The target is Altered inheritance of mitochondria protein 41, from Sordariomycetes.

Target sequence: MAFRPSQRMTSSLLRSRLNPSTSCPHPSRTHAAARLYSSSGEAPPPPLLQKLKGDLKTAMRAKDAARLTVLRSVLSATLNASKTASPITTDAKLVALLRKQQKASGDASAEFSAAGRQDLVDKEQAQIKILDEYVAGSGVEEASEEQLRTVVGGVITALTSEGAVEGGRAKMGDVMKKLLAPGGPLEGKNVEKSELAKIVKEFTG

Starting minibinder: GEELSEEERQWLSFLLDYLFFELNEYGYDLEAGEFIESLMRASRRIRRRIARLAEEALEGEFTEEIAEEALRIYEEARR

Backbone model:
Amino acid sequence: MAFRPSQRMTSSLLRSRLNPSTSCPHPSRTHAAARLYSSSGEAPPPPLLQKLKGDLKTAMRAKDAARLTVLRSVLSATLNASKTASPITTDAKLVALLRKQQKASGDASAEFSAAGRQDLVDKEQAQIKILDEYVAGSGVEEASEEQLRTVVGGVITALTSEGAVEGGRAKMGDVMKKLLAPGGPLEGKNVEKSELAKIVKEFTG
Amino acid sequence: GEELSEEERQWLSFLLDYLFFELNEYGYDLEAGEFIESLMRASRRIRRRIARLAEEALEGEFTEEIAEEALRIYEEARR
């Protein structure tokens, strides 16, 4: 009868991520706290992500199945991203994720409507509404693609006219630097750098 | 007799997702699929224990004691 050992976690699995250290200056033994402070994320979680995590408990207490479905999907996606080289570290990236999931739900809703499955349409629409709430409450302003193209074109024209680029052509790096500079044309807009770079590449060839 | 109603399965899955996210935040590196599936397939006794523990965490604070108990129940379910 080995009940006591099995009742206690035998566990290389249970705390294997925490290495006790014998070095004197241990401000804390919290491996998770070190992960929160200065890991690859560098900054505290973005405010929207903190809200989503807090809403999980609230939605569980309210037994809000539609919201729980949304939170499960979004939080799983952020966790998966944290295991890659491209974690979700900004509200802009998180809003982009919410929009992607909203588009997927819209596509599913259209397919269910075509199949006569109104019960599934209603579920998808409830999720879309919840995703809208999170995006609207985020404070993230999204620049439209048209707005971005106009701004990029103007910056390229300005750089070319000034002769600020040796060799006569604006380089992507110079354009991106000008676009993202403090006081630049995108100040106050929350823009995904990879999307901006894609548009800049189209103009600079 | 170990079958759950659709509603009971859905609620248990949400409770297990909640526990998984809390354990991950606490620093445990668990495989989500194995954690969820093992506990969903467990006996009624184990499912009731883990559900009660999750509900205790919801009503209060997710503590190290709760984390350790969740892992003990998970290890029992894997056997």
């Amino acid at each position: 009868m080995a009940f006591r050992p099995s009742q206690r976690m035998t566990s290389s699995l249970l705390r294997s991520r925490l290495n006790p250290s014998t070095s004197c200056p241990h401000p804390s033994r919290t491996h998770a706290a070190a992960r929160l402070y200065s890991s690859s994320g560098e900054a505290p979680p973005p405010p929207l992500l903190q809200k989503l995590k807090g809403d999980l408990k609230t939605a569980m207490r309210a037994k809000d199945a539609a919201r729980l479905t949304v939170l499960r999907s979004v939080l799983s996606a952020t966790l998966n991203a944290s295991k890659t080289a491209s974690p979700i570290t900004t509200d802009a990236k998180l809003v982009a994720l919410l929009r992607k999931q909203q588009k997927a739900s819209g596509d599913a809703s259209a397919e269910f409507s075509a199949a006569g499955r109104q019960d599934l349409v209603d579920k998808e629409q409830a999720q879309i509404k919840i995703l809208d709430e999170y995006v609207a409450g985020s404070g993230v302003e999204e620049a439209s693609e048209e707005q971005l193209r106009t701004v990029v074109g103007g910056v390229i024209t300005a750089l070319t006219s000034e002769g600020a680029v040796e060799g006569g052509r604006a380089k992507m790096g110079d354009v991106m630097k000008k676009l993202l500079a403090p006081g630049g044309p995108l100040e106050g807009k929350n823009v995904e750098k990879s999307e901006l770079a894609k548009i800049v590449k189209e103009f600079t060839g | 007799g170990e079958e759950l109603s659709e509603e009971e399965r859905q609620w248990l899955s949400f409770l297990l997702d909640y526990l998984f996210f809390e354990l991950n935040e606490y620093g445990y590196d668990l495989e989500a699929g194995e954690f969820i599936e093992s506990l969903m397939r467990a006996s009624r006794r184990i499912r009731r224990r883990i559900a009660r523990l999750a509900e205790e965490a919801l009503e209060g604070e997710f503590t190290e004691e709760i984390a350790e108990e969740a892992l003990r129940i998970y290890e029992e379910a894997r056997r």

Every structure and outcome here is a computed prediction, and none has been checked by experiment.

Binder Leu58, in helix 3, lies against target Lys57 and Met60 and makes a backbone hydrogen bond to Arg61. Does the Leu58Phe mutant gain or lose affinity?

Result: It loses a great deal of predicted affinity, so the starting design remains the template, the best design so far. No reliable bound structure emerges, perhaps because the rigid ring is too bulky here.

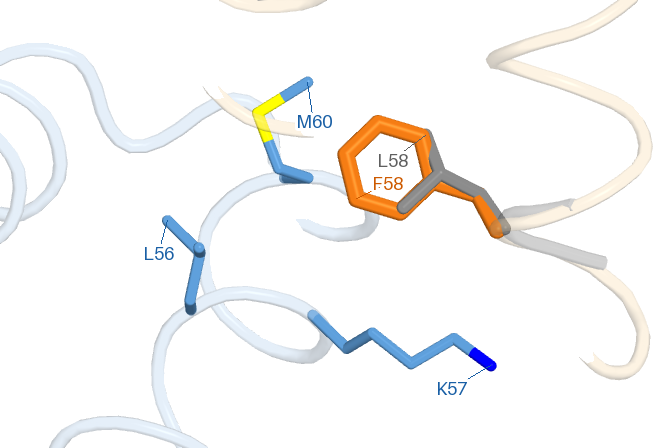
Leu58Phe overlaid on the template's pose near Leu56, Lys57 and Met60, with the old side chain gray, the new one orange and target residues blue. Only one of the repeated predictions is pictured each time, with dashes for its possible hydrogen bonds; some don't hold up in repeat predictions, and the text doesn't count them.

In helix 1, binder Phe14 contacts target Met60, Ala65, Leu68 and Arg72, while binder Glu25 forms a salt bridge with target Lys53 and a backbone hydrogen bond with Arg35. Binder Ala57, in helix 3, has a backbone hydrogen bond to target Lys57. Does Phe14Tyr + Glu25Tyr + Ala57Gln raise, lower or preserve binding?

Result: It lowers predicted binding sharply. Gln57 keeps its bond, but Tyr14 leaves target Met60 and Ala65, and Tyr25 merely rests on Lys53. As the binder shifts, its Ser13 loses target Arg72 and its Phe21 loses Leu56. No single replacement can be blamed.

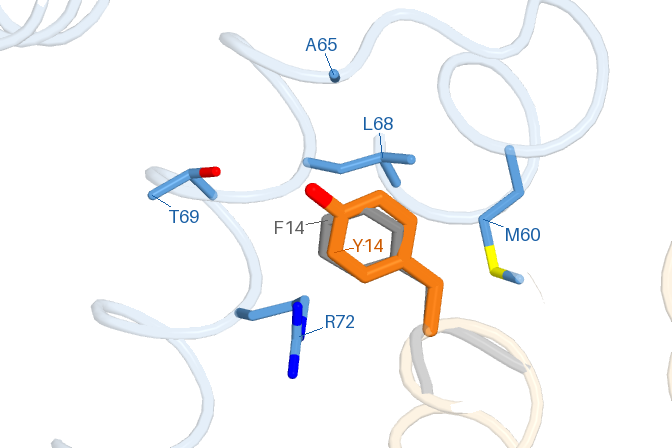
Phe14Tyr overlaid near target Met60, Ala65, Leu68, Thr69 and Arg72.

Binder Tyr26, in helix 1, grazes target Ala32 and Arg35, and binder Glu64, in helix 4, has no lasting contact. Leu58 sits as before. Does Tyr26Trp + Leu58Phe + Glu64Leu leave binding intact?

Result: No, predicted binding is badly impaired, with no dependable placement on the target. Leu58Phe did this alone, so we learn little about its companions.

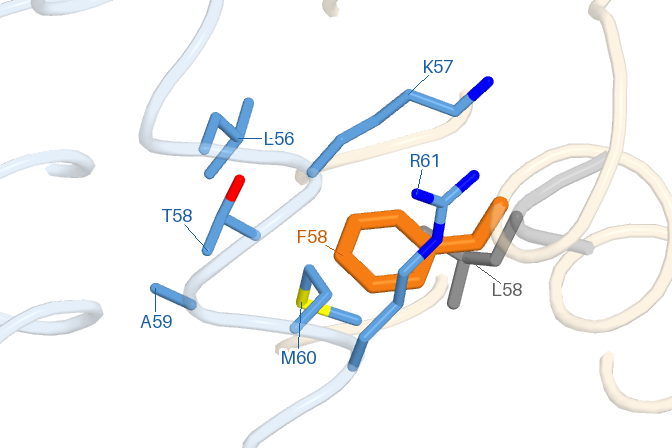
Leu58Phe overlaid on the template's pose beside target residues Leu56 to Arg61.

Binder Asp17, in helix 1, lies against target Arg72 and forms a salt bridge with it. Does Asp17Ser retain, exceed or fall short of the template's binding?

Result: It exceeds it in the prediction and becomes the template. Ser17 still touches Arg72, without the salt bridge. A smaller side chain may let the helix settle better, though the contacts alone do not explain the gain.

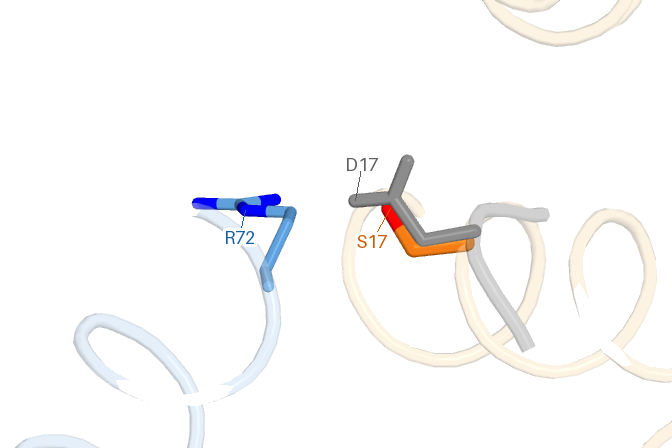
Asp17Ser beside target Arg72.

Binder Glu25 now rests on target Lys53 and pairs with its charge. Would you expect Glu25Asp to destabilise the complex?

Result: No, predicted stability stays about the same, and the template stands. Asp25 keeps the salt bridge, suggesting that either acid can reach the flexible lysine.

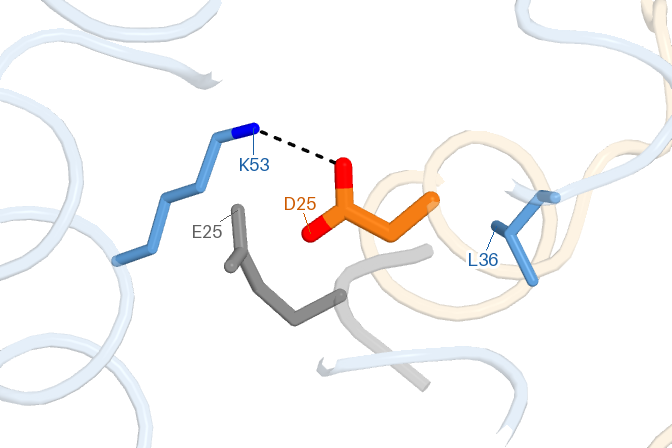
Glu25Asp with target Leu36 and Lys53.

In this template, binder Phe14 nestles among target Met60, Ala65, Leu68, Thr69 and Arg72. Does Phe14Ile gain or lose affinity?

Result: Predicted affinity drops steeply. Ile14 misses target Ala65 and Thr69, and binder Ser17 comes off Arg72. Isoleucine is hydrophobic too, but probably cannot fill the space as a flat ring does.

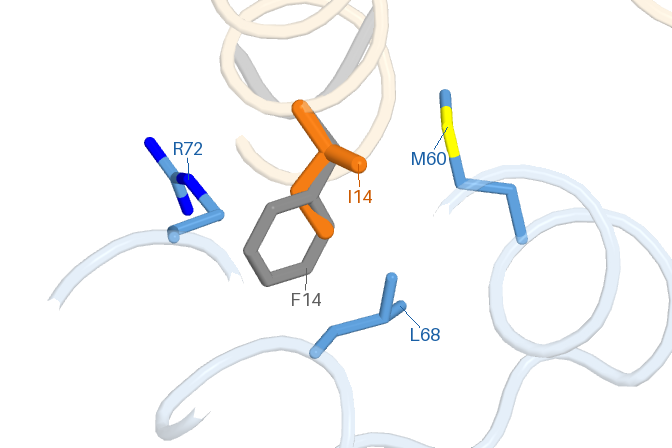
Phe14Ile overlaid near target Met60, Leu68 and Arg72.

Along helix 1, binder Tyr18 covers target Leu56, Lys57 and Met60, Glu25 pairs with target Lys53, and Tyr26 brushes target Arg29. Does Tyr18His + Glu25Asn + Tyr26Gln raise, lower or preserve binding?

Result: It lowers predicted binding greatly, leaving no trustworthy bound structure. Shrinking a well-packed ring and removing a charge could both hurt, but their effects are not separated.

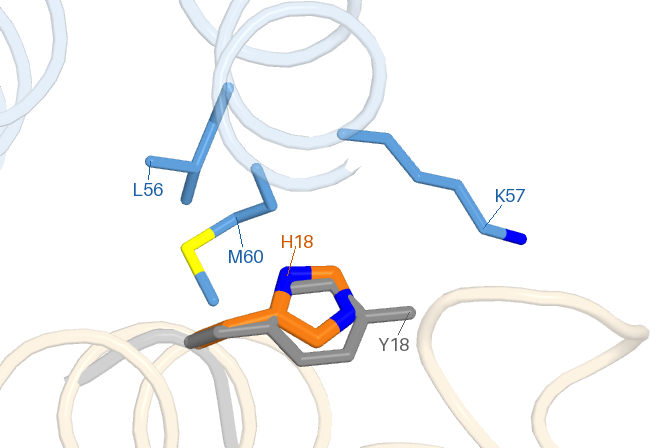
Tyr18His overlaid on the template's pose near target Leu56, Lys57 and Met60.

Back to binder Phe14, in its pocket between target Met60 and Arg72. Does Phe14Tyr alone leave binding intact?

Result: No, predicted binding weakens. Tyr14 gains a hydrogen bond to target Thr69 but loses contact with Ala65. The new bond apparently does not repay the cost of fitting a hydroxyl into a largely nonpolar site.

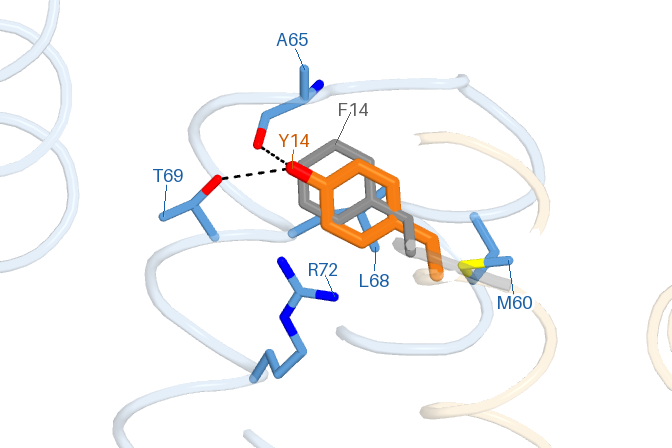
Phe14Tyr among target Met60, Ala65, Leu68, Thr69 and Arg72.

Binder Tyr26 makes only glancing contact with target Arg29. Does Tyr26Glu retain, exceed or fall short of the template's binding?

Result: It roughly retains the predicted binding and is not carried forward. Glu26 just brushes target Arg35, so this position seems too peripheral to matter much.

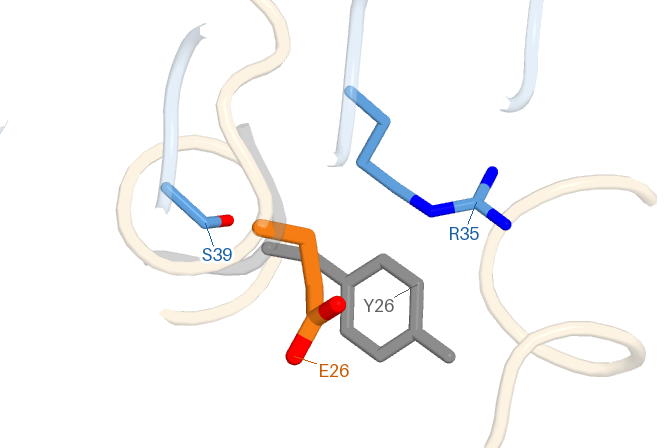
Tyr26Glu overlaid near target Arg35 and Ser39.

Binder Leu30, in a loop, skims target Lys83. Would you expect Leu30Ile to destabilise the complex?

Result: No, modelled stability hardly changes, and the template stays. Ile30 has no lasting target contact, so the original touch probably contributed little.

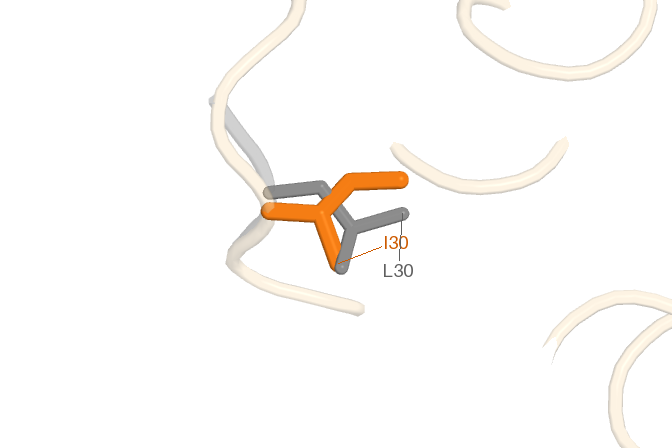
An overlay of Leu30Ile, with no target residue near enough to draw.

In helix 1, binder Phe20 leans on target Leu79, and binder Phe21 on target Leu56, Leu75 and Ser76. Binder Glu75, in helix 4, grazes target Met9. Does Phe20Tyr + Phe21Tyr + Glu75Asp gain or lose affinity?

Result: It loses heavily in predicted affinity. Tyr20 stays on Leu79, and Asp75 has no steady partner. Tyr21 keeps Leu75 but trades Leu56 and Ser76 for a hydrogen bond to target Lys53. That rearrangement is a plausible cause, though not an isolated one.

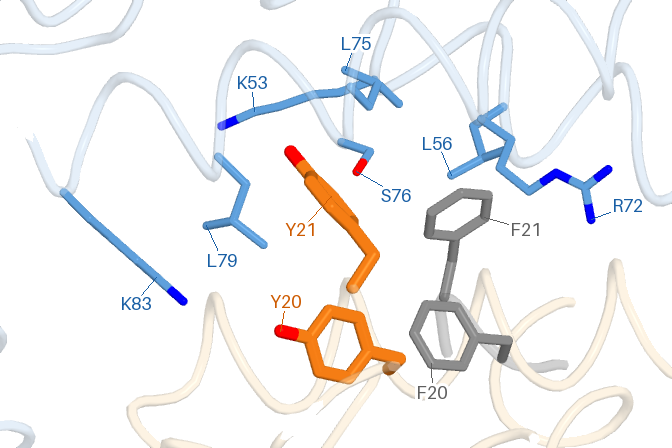
Phe20Tyr and Phe21Tyr with target Lys53, Leu56, Arg72, Leu75, Ser76, Leu79 and Lys83.

Binder Gly60, in the loop after helix 3, makes a backbone hydrogen bond to target Lys57. Does Gly60Glu raise, lower or preserve binding?

Result: It preserves predicted binding, more or less, and is not kept. Glu60 makes the same bond, which presumably needs no particular side chain.

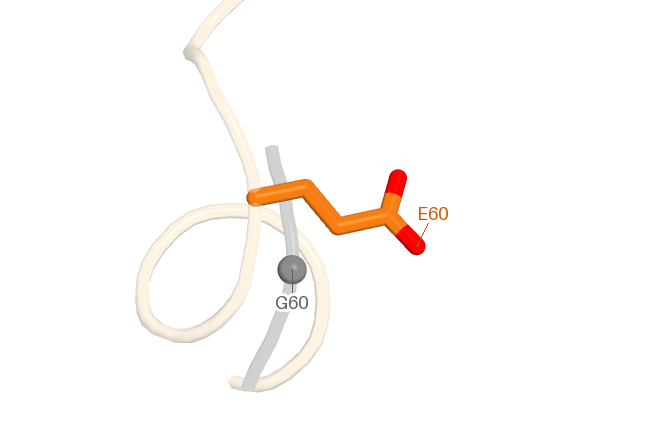
Gly60Glu, with no target residue near enough to draw.

Return to binder Phe21, set against target Leu56, Leu75 and Ser76. Does Phe21Tyr by itself leave binding intact?

Result: No, predicted binding is impaired, though less than in the triple mutant. Tyr21 touches target Lys53 and Leu56 but leaves Leu75 and Ser76, and binder Glu25 no longer lies against Lys53. In both mutants the hydroxyl seems to steer the ring partly off its leucine patch.

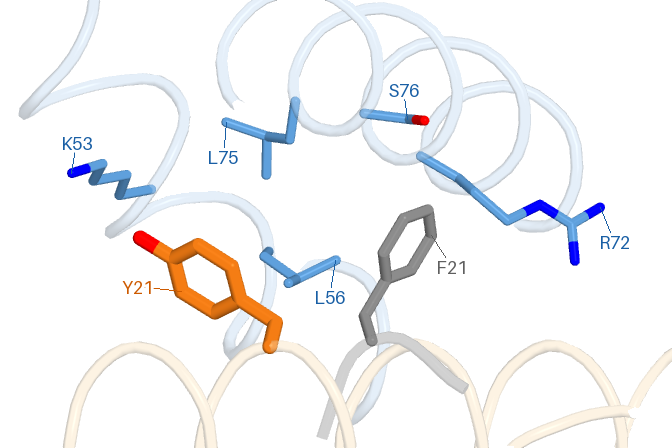
Phe21Tyr with target Lys53, Leu56, Arg72, Leu75 and Ser76.

Binder Ser13, in helix 1, hydrogen-bonds to target Arg72. The binder's loop residue Tyr28 brushes target Arg29, and its Glu68, in helix 4, has no lasting contact. Does Ser13Lys + Tyr28Trp + Glu68Asp retain, exceed or fall short of the template's binding?

Result: It falls far short in the prediction. Lys13 only grazes Arg72, and neither Trp28 nor Asp68 holds a target contact. Swapping a hydrogen bond for a positive charge beside arginine is the natural suspect, but it is not tested alone.

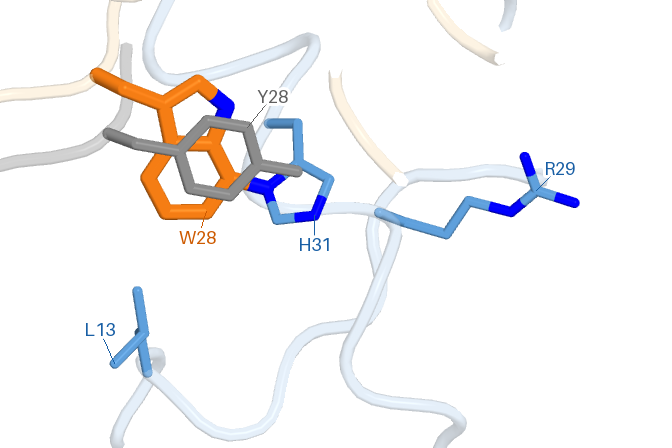
Tyr28Trp with target Leu13, Arg29 and His31.

The binder's Glu3, in a loop, and Ala32, in helix 2, have no steady target contacts. Its Leu58 now touches target Met60 and keeps the backbone bond to Arg61. Would you expect Glu3Asp + Ala32Gln + Leu58Val to destabilise the complex?

Result: No, the complex is predicted to be more stable, and this mutant becomes the template. Asp3 stays clear, Gln32 hydrogen-bonds to target Ser76, and Val58 contacts both Met60 and Arg61 while keeping the backbone bond. Binder Glu59 gains its own backbone bond to Arg61. A compact valine may let helix 3 approach more closely, but the credit belongs to the set.

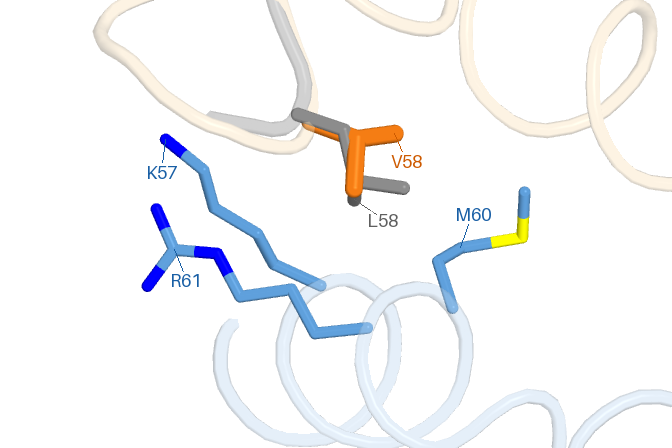
Leu58Val overlaid near target Lys57, Met60 and Arg61.

Binder Phe14 still fills its pocket, Val58 rests on target Met60 and Arg61, and Glu59, also in helix 3, bonds to Arg61 through the backbone. Does Phe14Tyr + Val58Ala + Glu59Tyr gain or lose affinity?

Result: It loses predicted affinity and is set aside. Tyr14 again hydrogen-bonds to target Thr69, this time losing Met60. Ala58 keeps only its backbone bond, while Tyr59 lies against Arg61 without one. Reduced cover over Met60 may contribute, though the three effects are entangled.

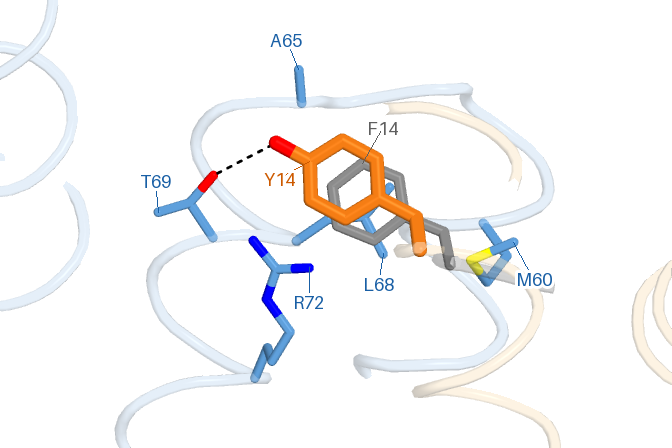
Phe14Tyr among target Met60, Ala65, Leu68, Thr69 and Arg72.

The best design carries Glu3Asp + Asp17Ser + Ala32Gln + Leu58Val. It is predicted to bind far better than the start, with a confidently modelled interface.

Final sequence: GEDLSEEERQWLSFLLSYLFFELNEYGYDLEQGEFIESLMRASRRIRRRIARLAEEAVEGEFTEEIAEEALRIYEEARR

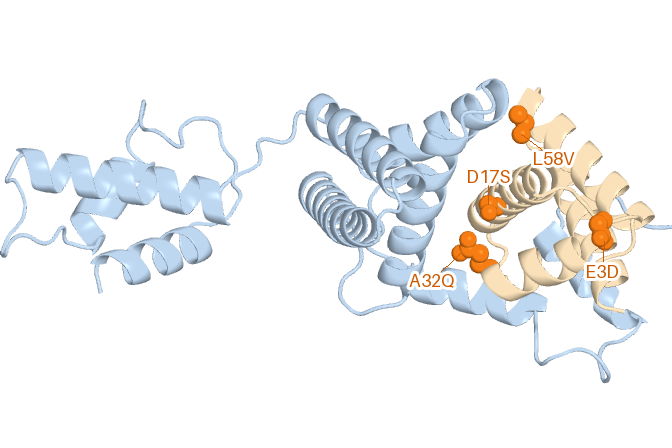
The final complex, with the target pale blue, the binder pale orange and the changed side chains as orange spheres.

The predictions favor a binder whose first helix lays hydrophobic side chains across target Leu56, Met60, Leu68, Leu75 and Leu79. Binder Trp11, Phe14, Leu15, Tyr18, Phe20 and Phe21 provide that surface, with phenylalanine preferred to tyrosine at 14 and 21, and to isoleucine at 14. Around it, the favored design has serines at 13 and 17 facing target Arg72, an acid at 25 for Lys53, and Gln32 reaching Ser76. Binder positions 57 to 60 add backbone bonds to target Lys57 and Arg61, with a modest aliphatic side chain at 58, while 26, 30 and 60 tolerate the changes tried singly. The predictions argue against a bulky ring at 58, and against giving up snug hydrophobic contact for an extra hydrogen bond.